How does a small protein grip a surface that mixes positively charged arginines with polar groups and patches of hydrocarbon? Burying a greasy side chain can pay, but a charged or polar group taken out of water needs a partner in return. The target posing this problem is a putative transcriptional regulator from Pseudomonadota, and the binder is a helical miniprotein of 63 residues.

Target sequence: MSKPSVPWCSVSATVDVISGKWKPTILYYLKDQPRRFNELRRLTPYITQRMLTLQLRALENDGIISRTVLGQVPPSVEYAITDRGLTLAPLLDQMGDWGEAYVRRSEEGAAREDATAPTSTAGSAAPRS

Starting binder: MTIEERLAIEAKEAYERLRASGMESDEAREEASRVMERRYPEYAPDPDEPSDYLYQIVFDAVD

This is the structural model for those sequences.
């Protein structure tokens, strides 16, 4: 059976590569340095070992990270972001900036409800940091 | 047969035995990896550092 033809969106291609519960988090830790599998496990204790492996293998299959078995005794598994994967870094940074601003706007709304009158001694005090 | 092929066969057998005993699948993968660490202690000489290599062998043989 052939699939119906659906217009393909380039944004959708990007989403397909980075979508997954933990893929942005994994890329966050790999963009600055290679990391061994057990180091990634310790950085992400809330991810099951199977789920971490699945997410890493998906990124590897898409060419975003590489996986190397280091031939030391004992052998270990190391992941590194690829040159192709690094091209996602500015996009991930912009997504992070957008998300941070989004969360801060929500928190400022809640804090504004709690913001209080000036102190009696100074009339109007500077807000605290 | 390569050592990797032998490891894969043994890892799958360990996993299947654990599953047959009623162990949950994620737990069986982790326990199969520990079985493999006992069989091949050169891959996991530090008792505080599980072998990520042997876990990958189990994962590939099962998934």

All structures here are computed, and the effect of each substitution is inferred from modelling rather than measured. Every substitution is in the binder, and each trial is made on, and compared with, the best design so far.

What happens with E16D+E30R? The result is a large predicted loss. Binder Glu16, in the first helix, has no steady contact with the target, and Glu30, in the second, only grazes target Gln49. The variant cannot be placed with confidence, and those sparse contacts do not explain why.

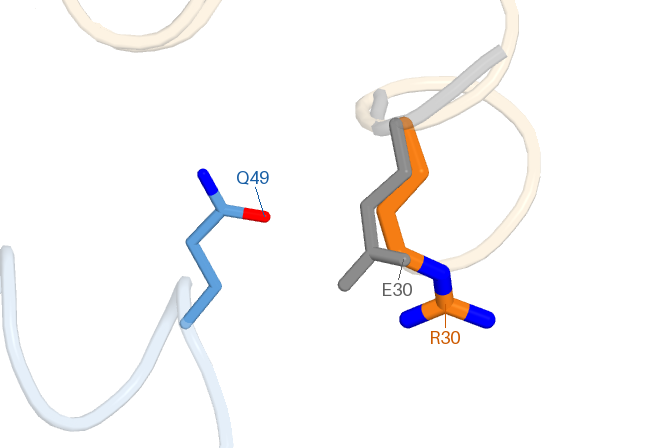
E30R beside target Gln49, with the old side chain gray, the new one orange and target residues blue, as in all the close-ups. Dashes in these pictures mark polar contacts in a single prediction; the text counts only contacts that most of the models share.

How does R29Q+Q56L fare? It brings a predicted gain and becomes the best design so far. In the binder's second helix, Arg29 sits close to the like charge of target Arg50; glutamine keeps the packing without that charge. In the third helix, Gln56 hydrogen-bonds to target Arg57, whereas leucine nestles against target Phe37, Thr53 and Val77. Less repulsion and better hydrophobic burial are both plausible causes, and the trial cannot separate them.

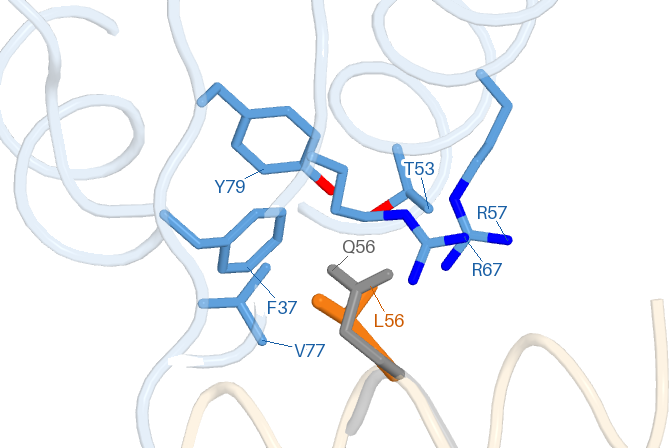
Q56L among target Phe37, Thr53, Arg57 and Val77.

What about Q29M+L56R? A large loss is predicted, with no reliable bound arrangement. Binder Gln29 had rested on target Arg50, and Leu56 on the patch around target Phe37. Arginine seems ill suited to that mostly nonpolar patch, though methionine may share the blame.

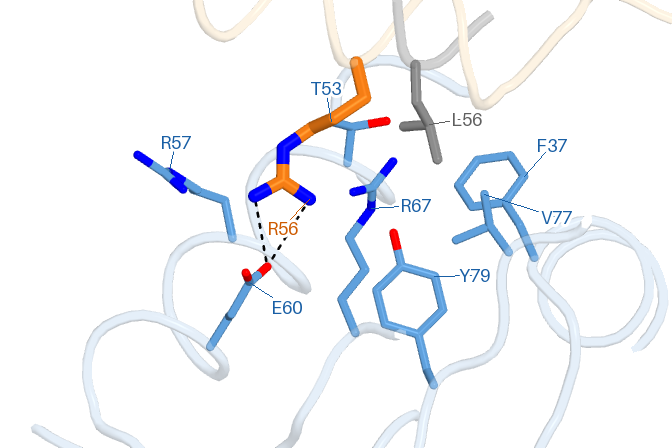
L56R near target Phe37, Thr53, Arg57 and Val77.

Where does Q29R+D63N lead? It leads to a large predicted loss. Binder Arg29 again faces target Arg50, while asparagine at the binder's C-terminus gives up the salt bridge that Asp63 made to the same arginine. Binder Phe59 also leaves target Arg57. Both substitutions make the surroundings of Arg50 more positive, which probably works against the pairing.

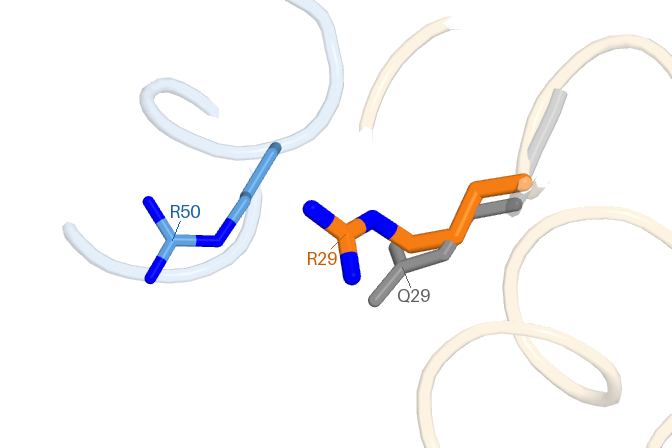
Q29R beside target Arg50.

What does one added hydroxyl do, in F59Y? The prediction is a loss. Binder Phe59, in the third helix, lies against target Arg50, Thr53, Leu54 and Arg57. Tyrosine keeps only Thr53, and binder Asp63 loses its salt bridge. The site appears to have little room for a polar tip on the ring.

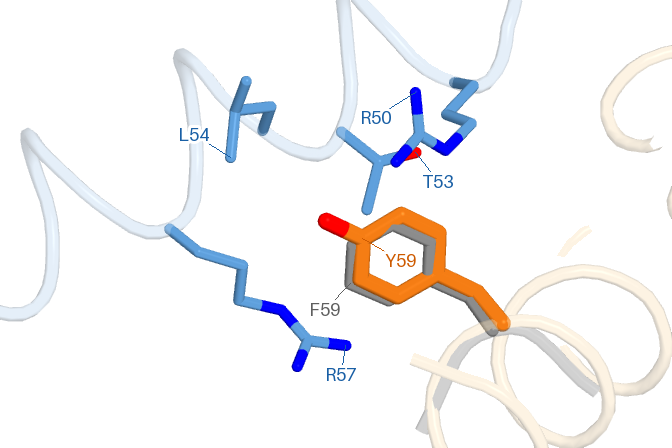
F59Y with target Arg50, Thr53, Leu54 and Arg57.

And E49T+F59L? This pair gives a large predicted loss and leaves the binder's placement uncertain. Glu49, in the binder loop before the third helix, had hydrogen-bonded to target Asn38 and formed a salt bridge with target Arg42. Threonine lacks its charge and reach, and leucine lacks the broad face of Phe59. Either could be responsible.

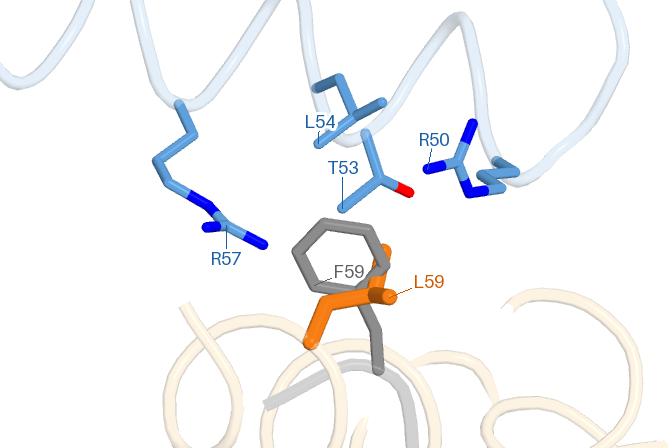
F59L with target Arg50, Thr53, Leu54 and Arg57.

What comes of E30L+E49K? The predicted loss is large. Binder Leu30 packs against target Gln49 as the glutamate did, but Lys49 holds neither target Asn38 nor Arg42. A new salt bridge from binder Asp60 to target Arg67 does not make up the difference. Charge reversal in the loop is the likelier cause, though it is not tested alone.

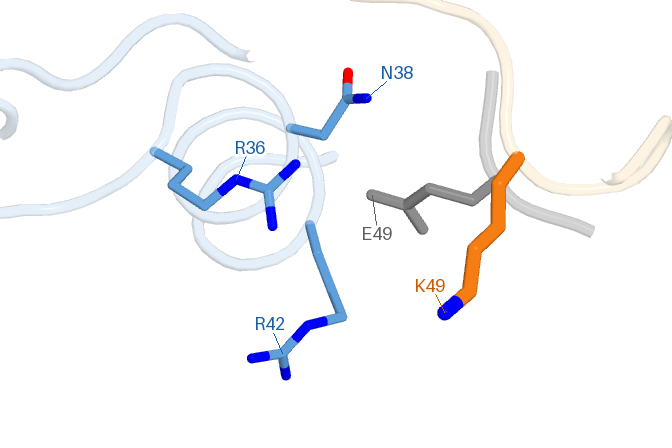
E49K near target Arg36, Asn38 and Arg42.

How does S25E change things? It yields a predicted gain and is carried forward, alongside Gln29 and Leu56. Binder Ser25, in the second helix, has no steady partner; the longer, negative glutamate forms a salt bridge with target Arg50. Neighbouring binder Asp26 also settles against target Thr48. This single substitution suggests that Arg50 can use another acidic partner.

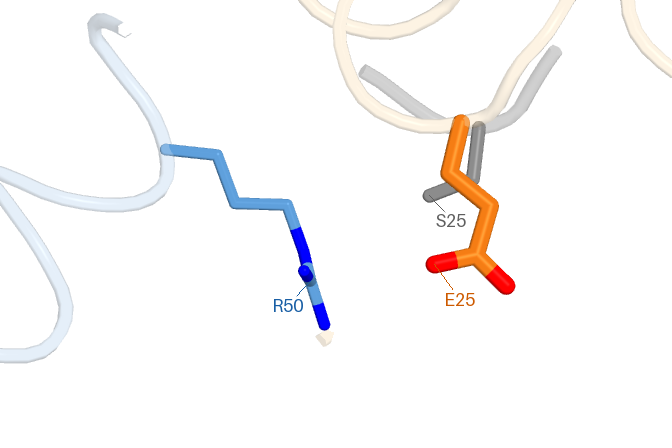
S25E beside target Arg50.

What follows from Q29A+E49S? A large predicted loss follows. Binder Ala29 no longer reaches target Arg50, and Ser49 merely brushes target Asn38, without the bridge to Arg42. Binder Asp26 also lets go of target Thr48, and binder Tyr55 loses its hydrogen bond to the Arg50 backbone. Shortening both side chains seems to loosen the wider interface.

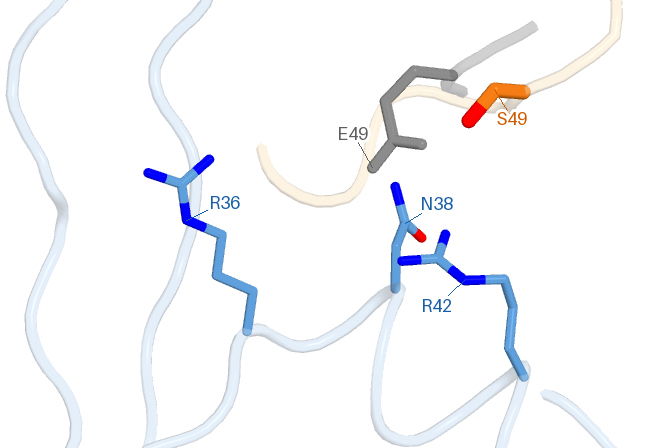
E49S near target Arg36, Asn38 and Arg42.

What is the effect of P50R? On its own, it causes a large predicted loss. The backbone at this binder loop position still hydrogen-bonds to target Asn38, and binder Asp60 gains a bridge to target Arg67. However, binder Glu49 loses target Arg42, and binder Asp26 loses target Thr48. Proline's rigidity may hold the loop in shape, or the added positive charge may be unwelcome near the target's arginines.

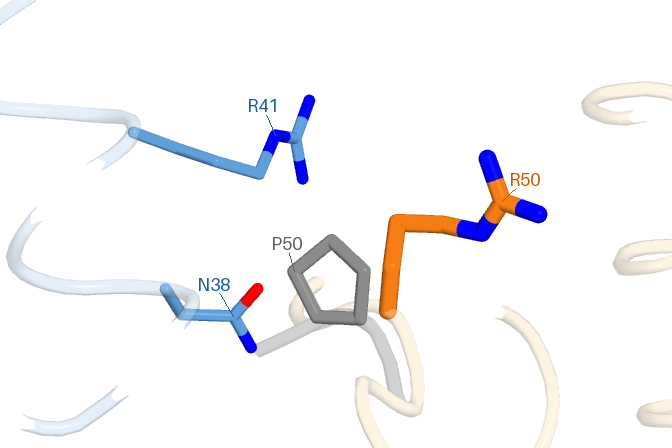
P50R near target Asn38 and Arg41.

How about Y43M+L56V? Here the model gives a large predicted loss. In the binder loop, Met43 touches target Pro75 as tyrosine did. Val56 keeps target Val77 and picks up Arg67, but loses Phe37 and Thr53. Elsewhere contacts are reshuffled: binder Tyr55 and Asp60 gain partners, while Asp26 and Phe59 lose some. Valine may be too short for the patch, although the missing ring at binder position 43 could also matter.

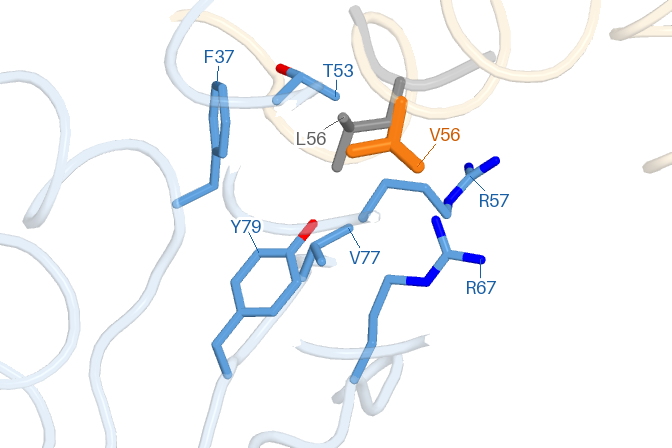
L56V among target Phe37, Thr53, Arg67 and Val77.

What does E25A+E49D do? It comes out as a large predicted loss. Binder Ala25 cannot bridge to target Arg50, undoing an earlier gain. Asp49 keeps the negative charge but is one carbon shorter, and pairs with target Arg36 instead of Asn38 and Arg42. Reach may matter as well as charge, but the simultaneous removal of Glu25 clouds that inference.

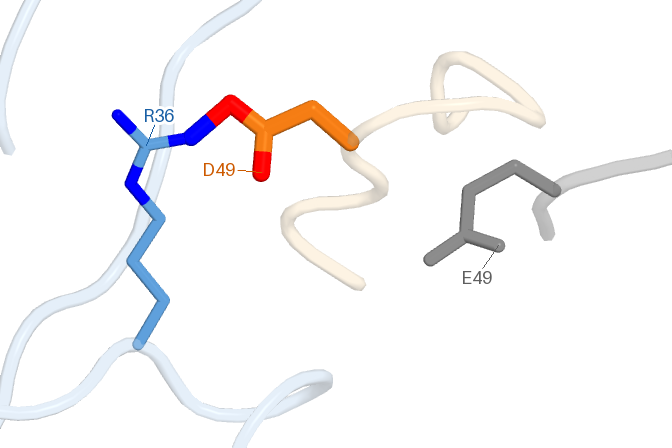
E49D beside target Arg36, with the old binder laid onto the new pose.

What if an acid becomes an amide, in D26N? That makes for a predicted loss. Binder Asp26, in the second helix, hydrogen-bonds to target Thr48 and forms a salt bridge with target Arg50. Asparagine still packs against both and finds the Arg50 backbone, but forfeits those two original bonds, and binder Phe59 slips off Arg50. Since the shape hardly changes, the charge is probably what counts.

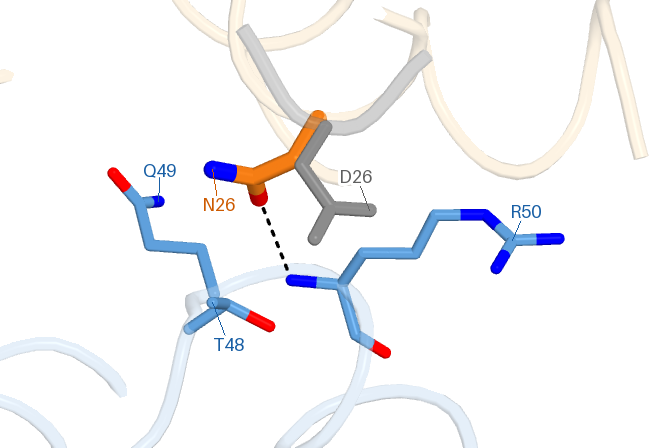
D26N with target Thr48, Gln49 and Arg50.

How does E49K+D63S turn out? Its predicted loss is large. Neither new binder residue has a steady contact, so the links from Glu49 to target Asn38 and Arg42, and from Asp63 to target Arg50, all disappear. Removing acids from two parts of an arginine-rich site is a plausible explanation, with the share of each unknown.

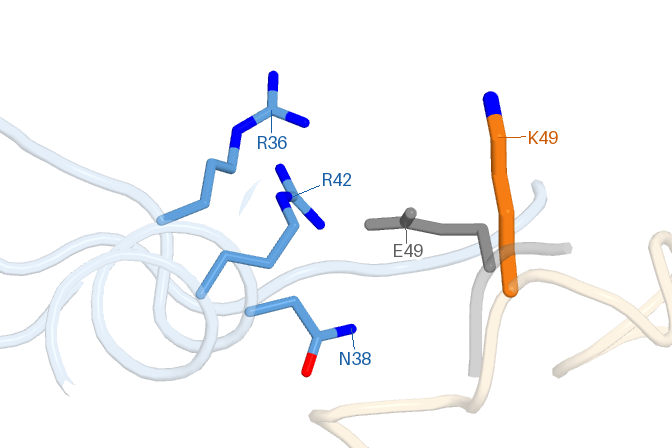
E49K with target Arg36, Asn38 and Arg42.

What should we expect of E25S+L56H? The outcome is a large predicted loss. Binder Ser25 barely reaches target Arg50, surrendering the salt bridge. His56 retains target Phe37 and Val77 and hydrogen-bonds to target Tyr79, but loses Thr53. Serine was already the poorer choice at position 25, so the cost of histidine itself is uncertain.

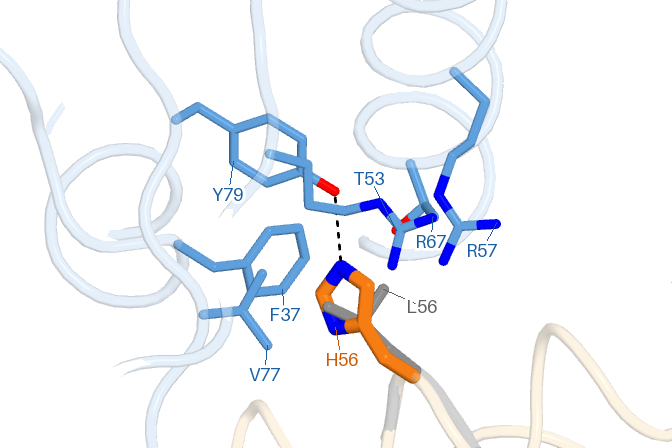
L56H among target Phe37, Thr53, Val77 and Tyr79.

What does F59Y do now that binder Glu25 is present? This time it produces a large predicted loss. Tyrosine keeps target Arg50 and Thr53 but loses Leu54, and binder Asp26 drops its hydrogen bond to target Thr48. Contact with Leu54 goes in both tyrosine trials, which suggests that this spot prefers a wholly nonpolar ring.

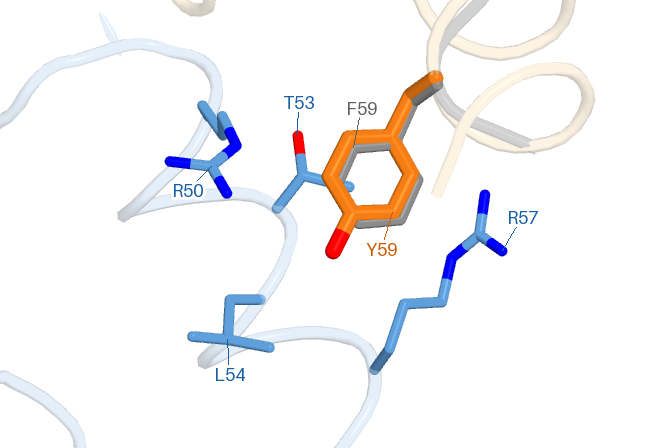
F59Y against target Arg50, Thr53, Leu54 and Arg57.

The best design overall carries S25E+R29Q+Q56L. It shows a large predicted gain over the start, and its interface is modelled with confidence.

Final binder: MTIEERLAIEAKEAYERLRASGMEEDEAQEEASRVMERRYPEYAPDPDEPSDYLYLIVFDAVD

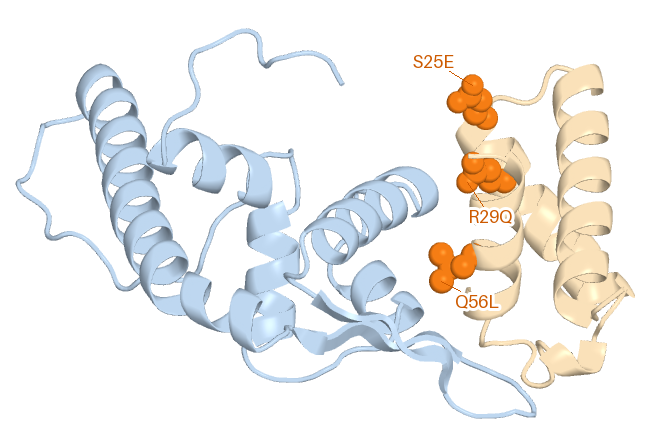
The final complex, with the target pale blue, the binder pale orange and the side chains that differ from the start as orange spheres.

So what does this target want? The predictions favor surrounding target Arg50 with acids, namely binder Glu25, Asp26 and Asp63, with a neutral Gln29 alongside. They favor a nonpolar centre, with binder Leu56 on target Phe37, Thr53 and Val77, and binder Phe59 on target Arg50, Thr53 and Leu54. In the binder loop, they favor Pro50 and a long acid, Glu49, reaching target Asn38 and Arg42, although Glu49 is only ever replaced in paired substitutions.

Binder Asp52, Tyr53 and Tyr55 add packing or backbone hydrogen bonds, Pro45 rests on target Pro74, and Asp60 bridges to target Arg57, but none of these is varied. The predictions argue against adding positive charge near the target's arginines, neutralizing or shortening the side chains that reach them, and putting a hydroxyl on the ring at binder position 59.